# Nanobody mutations at the interface with a Lactobacillus Panacea domain protein

The target is the antitoxin SocA-like Panacea domain-containing protein from Lactobacillus.

Target sequence: MAESLKTQEPIAVANFVINLANENKLSVTNLQLQKILFFLQGYTLDKYQVGIVNGSFSKWQYGPVQRNVYRTFRDNGASPITNEYSDAYFDELGQFKTQTPEMKSIDNNVRDVLKSLVLKLLRIPVWKLVDLTHKDPSWCNYKDEIMEYQASDYRNEEIESCFVNNEAELK

Starting nanobody sequence, numbered sequentially like the target: QLQLVESGGGLVQAGGSLRLSCTASGSTGNMGWFRQGPGKEREFVASIRSDGGRTYYVDSVKGRFTISRDNAKNTLYLQMNSLKSEDTAVYYCAAIRIYRGQPSPHWGKGTRVTVSS

The predicted pose of the binder on its target:
Amino acid sequence: MAESLKTQEPIAVANFVINLANENKLSVTNLQLQKILFFLQGYTLDKYQVGIVNGSFSKWQYGPVQRNVYRTFRDNGASPITNEYSDAYFDELGQFKTQTPEMKSIDNNVRDVLKSLVLKLLRIPVWKLVDLTHKDPSWCNYKDEIMEYQASDYRNEEIESCFVNNEAELK
Amino acid sequence: QLQLVESGGGLVQAGGSLRLSCTASGSTGNMGWFRQGPGKEREFVASIRSDGGRTYYVDSVKGRFTISRDNAKNTLYLQMNSLKSEDTAVYYCAAIRIYRGQPSPHWGKGTRVTVSS
Repeated sequence: MAESLKTQEPIAVANFVINLANENKLSVTNLQLQKILFFLQGYTLDKYQVGIVNGSFSKWQYGPVQRNVYRTFRDNGASPITNEYSDAYFDELGQFKTQTPEMKSIDNNVRDVLKSLVLKLLRIPVWKLVDLTHKDPSWCNYKDEIMEYQASDYRNEEIESCFVNNEAELK
Repeated sequence: QLQLVESGGGLVQAGGSLRLSCTASGSTGNMGWFRQGPGKEREFVASIRSDGGRTYYVDSVKGRFTISRDNAKNTLYLQMNSLKSEDTAVYYCAAIRIYRGQPSPHWGKGTRVTVSS
């Protein structure tokens, strides 16, 4: 199938968003990044029955969060993320090596559609993205649990429905 | 500038034990121990992931050495048991610091371990 999608490492998807922002002279913060990843997940669940992010999303005070991605860029605080993440290690001789997580084995047609969606999401004010998640039943029905730090992660059907319910505003 | 300071080296008889420590001046990513014996190239000994979970060892020290870290104290440890004369070396602490996605390598000055027969 020309439009099949394989799930990807969360940091690889984050790097895709960051690189796309940089290539288009747009900025992205950690908060924006979380909402963009969440709406990408919803889109891909709806269109491909597979979420692009290999990982779950948590329900936090300011909406959905992919915990691994959040922690990776925590040092940025509220400032724009200017560099993709690169993993690093020392080899057997003590030489410093890096490895950059990248999305793999994605059809060019699918990649182009994801690019288009990310570019649109990058231009939406972050508080609008937060508001869309807060108004959705997947968040607002769990507000008490979220504020008590006891909410379960988003289910896939919740992520998909949040995207579908807001599709007109995300385009 | 991240600073790494090793301690715990010394003279020990074969079969004995030593515990090396390395204190970092700030938080770090992945860390490890390397060693350089007399007339030898520096070699990898052990490494530990930033969360303290995944560890790796060179085959010659497996079962004898244990790497660990205490992130609250920014400190890396190497417990060395059943020491052999071939473990004689200067032991170096190594750390990777990732700041805003940019990794950089850091090295300590080393601590000497001498294993006598």

All structures and binding outcomes here are computational estimates, and none has been measured.

(1) If the binder is given p.Pro103Ala, it is predicted to bind the target worse. Binder Pro103 rests against target Ser86, Ala88 and Phe96, whereas the alanine candidate cannot be placed reliably on the target. The proline ring probably supplies both nonpolar surface and a restraint on the loop backbone. The starting sequence remains the working design.

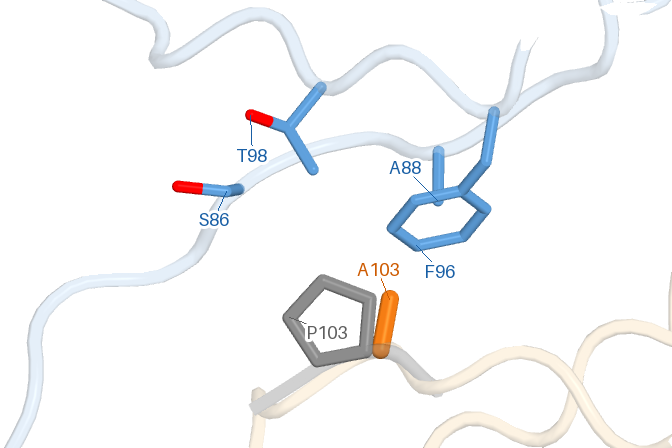
Binder p.Pro103Ala beside target Ser86, Ala88, Phe96 and Thr98, with the old side chain gray, the new one orange and target residues blue. Each close-up shows one of several predicted models, with close polar atoms joined by dashes; the text counts only contacts that most of the models share.

(2) The mutation p.Gly101Tyr in the binder weakens predicted binding. Gly101 grazes target Glu84, Tyr85 and Ser86, and with tyrosine no dependable complex emerges. A bulky ring may not fit so close to the target, or the loop may need backbone angles that favor glycine. The mutation is dropped.

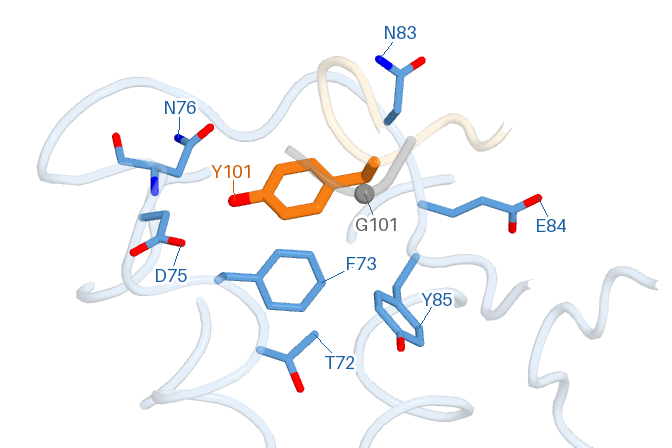
Binder p.Gly101Tyr with target residues including Asp75, Asn76, Asn83, Glu84 and Tyr85.

(3) With p.Ile96Trp + p.Tyr99Lys, computed binding worsens. Binder Ile96 nestles among target Ala88, Tyr89, Phe90 and Phe96, while binder Tyr99 only brushes target Asp75. The candidate's position is uncertain, so there is no evidence that the lysine pairs with that aspartate. Tryptophan may overfill the hydrophobic site, but the two effects cannot be separated, and neither mutation is kept.

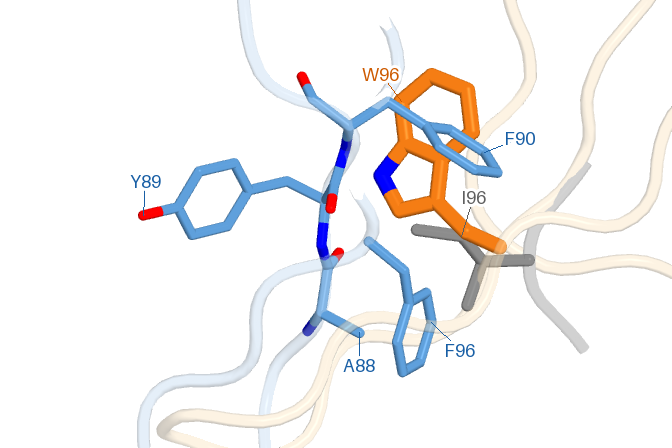
Binder p.Ile96Trp with target Ala88, Tyr89, Phe90 and Phe96.

(4) The mutation p.Pro103Met is expected to make the nanobody a looser binder than the working design. Proline's fit against target Ser86, Ala88 and Phe96 gives way to a poorly defined complex. Since a small and a long nonpolar replacement both fare worse, the shape and rigidity of the ring appear to matter more than hydrophobicity alone. Pro103 stays.

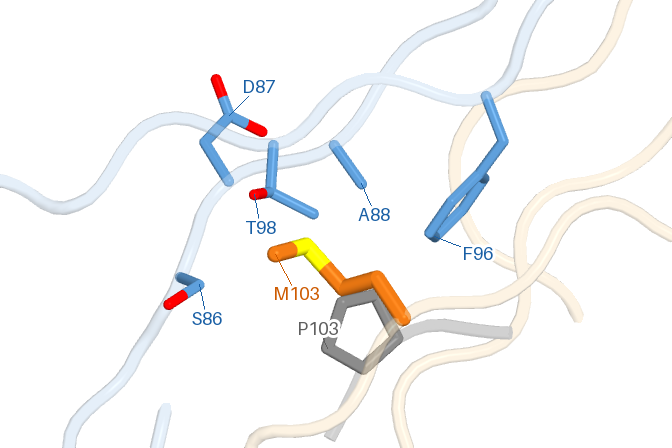
Binder p.Pro103Met with target Ser86, Asp87, Ala88, Phe96 and Thr98.

(5) For p.Ile96Leu, the predicted binding verdict is unfavorable. Leucine matches isoleucine in size, yet the fit against target Ala88, Tyr89, Phe90 and Phe96 is no longer modelled with confidence. Moving the branch point one carbon outward may spoil the match to this aromatic surface. The working design is unchanged.

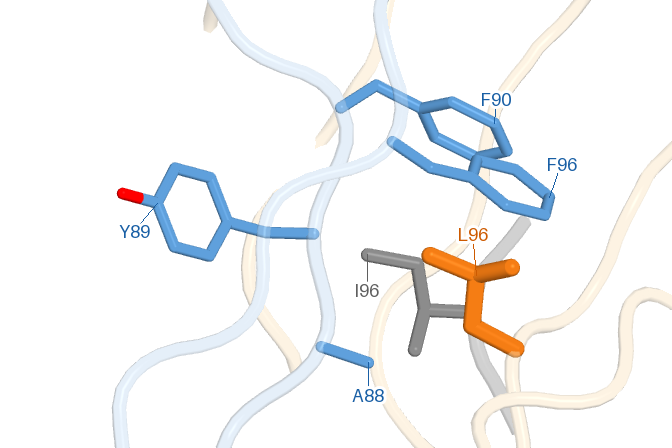
Binder p.Ile96Leu with target Ala88, Tyr89, Phe90 and Phe96.

(6) The p.Gln102Leu variant is predicted to bind about as well as the working design. Glutamine and leucine both lie against target Asn83, which suggests that this contact does not depend on the glutamine amide. The mutation is not adopted.

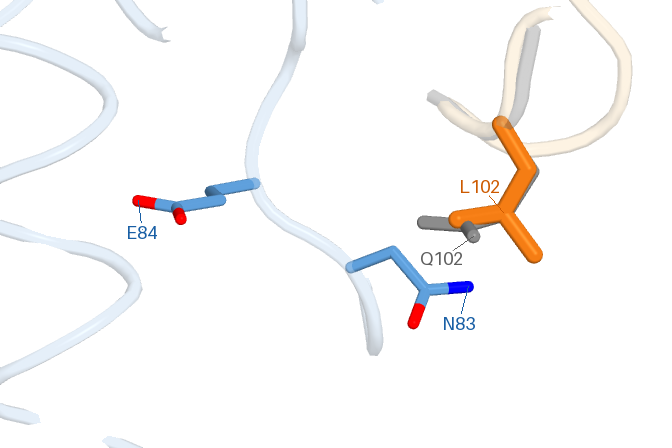
Binder p.Gln102Leu with target Asn83 and Glu84.

(7) If the binder receives p.Ser50Trp + p.Arg97Val, it is expected to bind worse. Neither original residue contacts the target consistently, and the candidate has no trustworthy placement, so the contacts do not explain the result. An indirect effect on loop shape is possible. Both mutations are discarded.

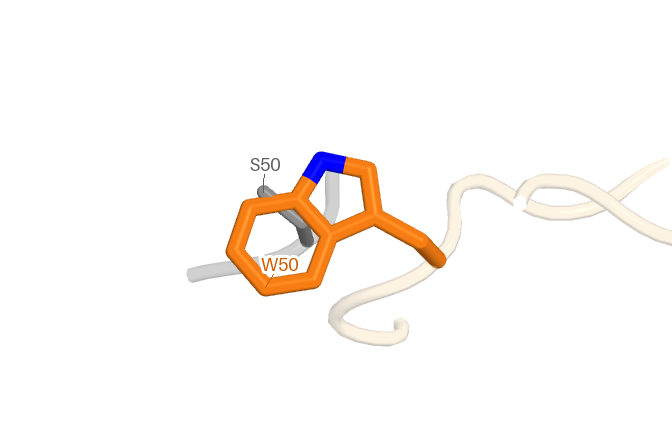
Binder p.Ser50Trp, with no target residue near enough to be drawn.

(8) The mutation p.Ile96Val leaves predicted binding essentially as it is. Valine retains the contacts with target Ala88, Phe90 and Phe96 but no longer reaches Tyr89. Valine and isoleucine both branch at the beta carbon and leucine does not, so this shape may count for more than volume. The working design keeps Ile96.

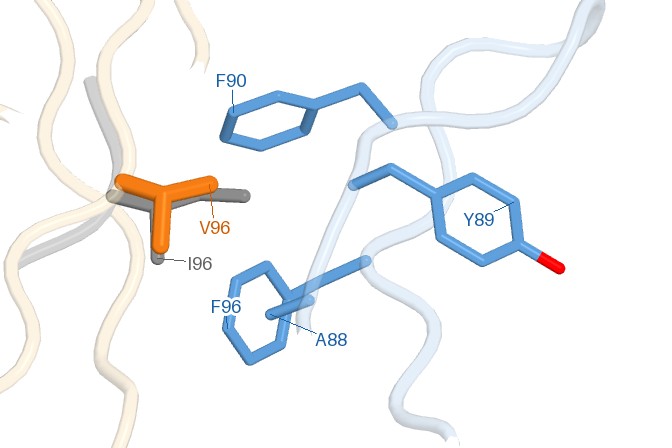
Binder p.Ile96Val with target Ala88, Tyr89, Phe90 and Phe96.

(9) With p.Tyr99His + p.His106Leu, modelled binding worsens. Binder Tyr99 makes only glancing contact with target Asp75, and binder His106 has no stable partner on the target. The new complex is too uncertain to interpret, and neither mutation can be singled out as the cause. The pair is set aside.

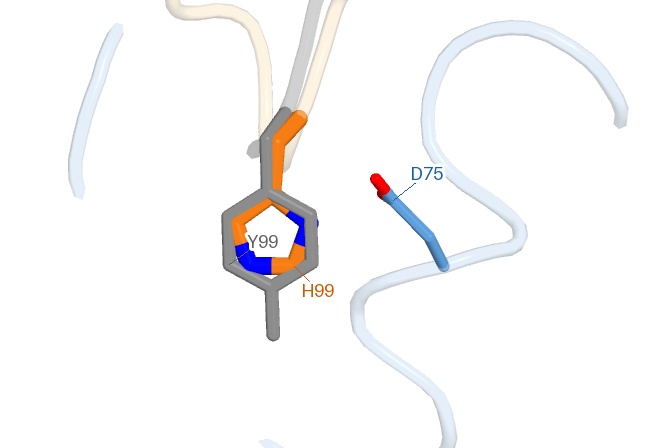
Binder p.Tyr99His with target Asp75.

(10) The pair p.Ala95Asn + p.Arg100Asn is predicted to give a looser binder than the working design. Binder Ala95 skims target Phe90 and binder Arg100 lies along target Asn76, but the candidate settles into no reliable arrangement. Asparagine may be too polar at position 95 or too short at position 100, and these possibilities are not tested separately. Neither mutation is retained.

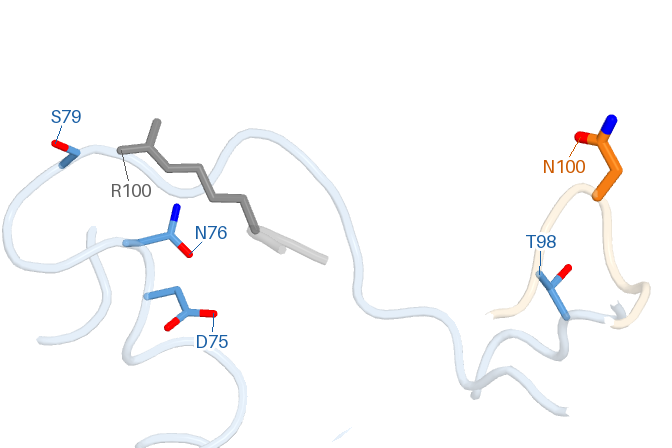
Binder p.Arg100Asn with target Asp75, Asn76, Ser79 and Thr98.

(11) For p.Gly29Lys, the computed binding verdict is favorable. Binder Gly29 has no persistent target contact, while lysine just reaches target Tyr85. So light a contact explains little, and replacing a flexible glycine may also steady the binder's first antigen-binding loop. This candidate becomes the working design.

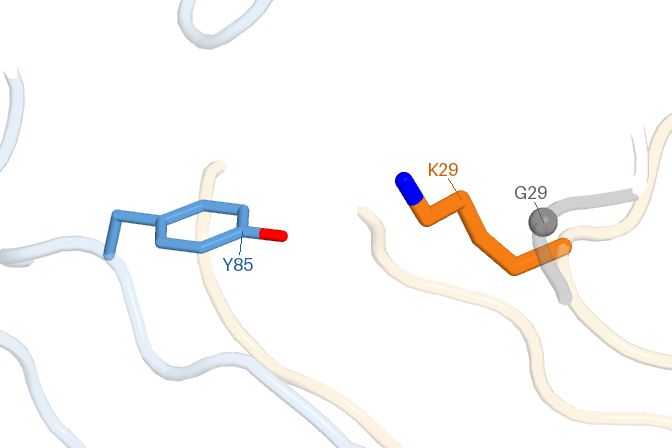
Binder p.Gly29Lys with target Tyr85.

(12) The p.Tyr99Met + p.Gly101Tyr variant is predicted to bind far less avidly than the working design. In that design, binder Tyr99 now sits against target Asp75, and binder Gly101 forms a backbone-to-backbone hydrogen bond with target Ser86. The candidate cannot be positioned with confidence. The result agrees with candidate 2 in suggesting that tyrosine disturbs the close backbone approach at position 101, although the methionine may add to the loss. Both mutations are rejected.

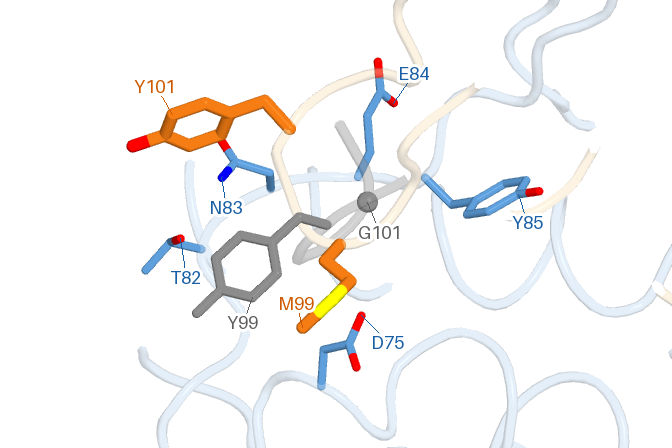
Binder p.Tyr99Met + p.Gly101Tyr with target Asp75, Thr82, Asn83, Glu84 and Tyr85.

(13) If the binder is given p.Arg49Ser + p.Pro105Leu, it is predicted to bind far better. In the working design, Pro105 meets only target Phe96, whereas Leu105 spans target Phe90 and Phe96. Binder position 49 makes no lasting target contact as either residue. Elsewhere, target Phe90 gains a contact with binder Ser47 and loses that with binder Ala94, and the backbone of binder Arg100 gains a hydrogen bond to target Asp75. Fuller coverage of the aromatic rings by leucine is a plausible reason, but removing the large, charged Arg49 could help indirectly, so the gain belongs to the pair. Both enter the working design.

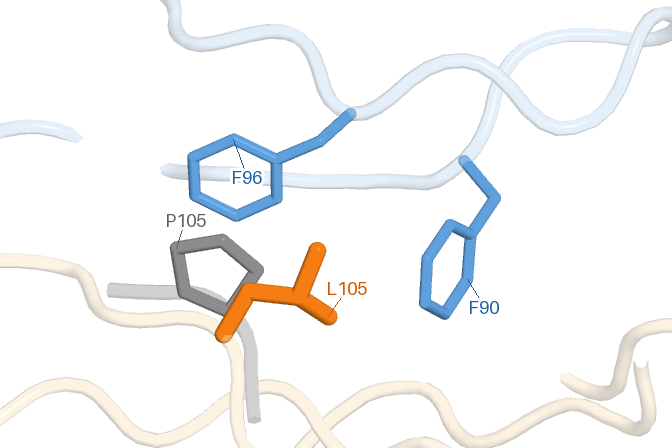
Binder p.Pro105Leu with target Phe90 and Phe96.

(14) The mutation p.Gln102Lys in the binder strengthens predicted binding. Lysine preserves the contact with target Asn83, and the backbone of binder Arg100 gains a hydrogen bond to that same residue. Leucine was neutral here in an earlier background, so lysine's length or charge may help seat the loop near the target's acidic residues, although no salt bridge is seen. The mutation is carried forward.

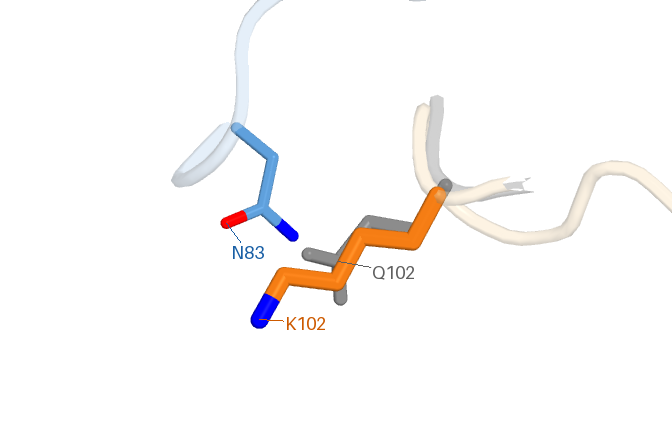
Binder p.Gln102Lys with target Asn83.

(15) With p.Leu105Phe, predicted binding worsens. Phenylalanine contacts target Phe90 and Phe96 as leucine does, but binder Asn30 loses its contact with target Tyr89. The larger, rigid ring may shift the binder enough to loosen the neighboring fit. Leu105 stays.

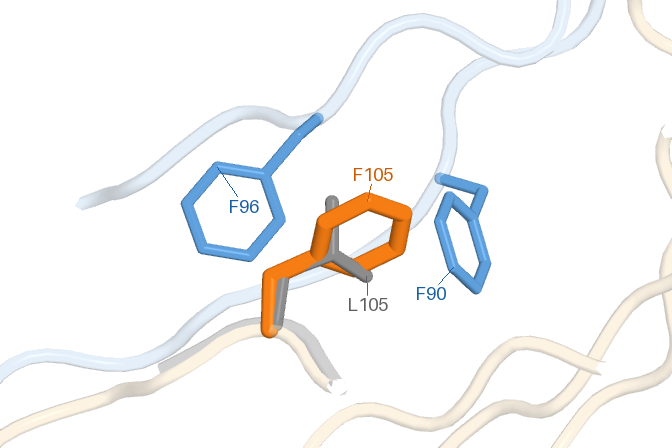
Binder p.Leu105Phe with target Phe90 and Phe96.

The best design overall is candidate 14, which carries p.Gly29Lys + p.Arg49Ser + p.Gln102Lys + p.Pro105Leu. It is predicted to bind far better than the starting nanobody, and its interface is modelled with confidence.

Final sequence: QLQLVESGGGLVQAGGSLRLSCTASGSTKNMGWFRQGPGKEREFVASISSDGGRTYYVDSVKGRFTISRDNAKNTLYLQMNSLKSEDTAVYYCAAIRIYRGKPSLHWGKGTRVTVSS

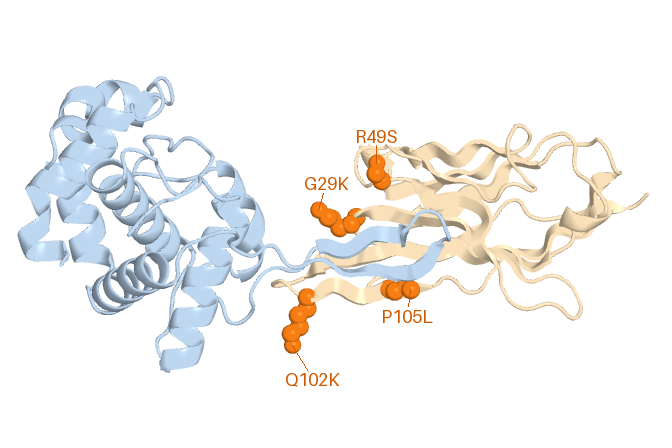
The whole final complex, with the target pale blue, the binder pale orange and side chains that differ from the start shown as orange spheres.

The predictions favor a binder that covers target Ala88, Tyr89, Phe90 and Phe96 with closely fitting nonpolar side chains. On the binder, this means beta-branched isoleucine or valine at 96, proline at 103 and leucine at 105, the last introduced together with serine at 49. Binder Asn30, Phe34, Phe44, Ser47, Tyr56 and Ile98 extend the contact along the target from Tyr85 to Gly94, although their preferences are untested.

At the polar part of the site, the modelled hydrogen bonds largely involve the binder's backbone, linking its Arg100 to target Asp75 and Asn83 and its Gly101 to target Ser86. The predictions favor keeping that glycine and placing lysine at binder positions 29 and 102. Retaining binder Tyr99 and Arg100 is prudent, though each was changed only alongside another mutation. The substitutions to avoid are leucine at 96, tyrosine at 101, alanine or methionine at 103, phenylalanine at 105 and, less certainly, tryptophan at 96. In these models, the target rewards side-chain shape and a well-seated loop more than added bulk.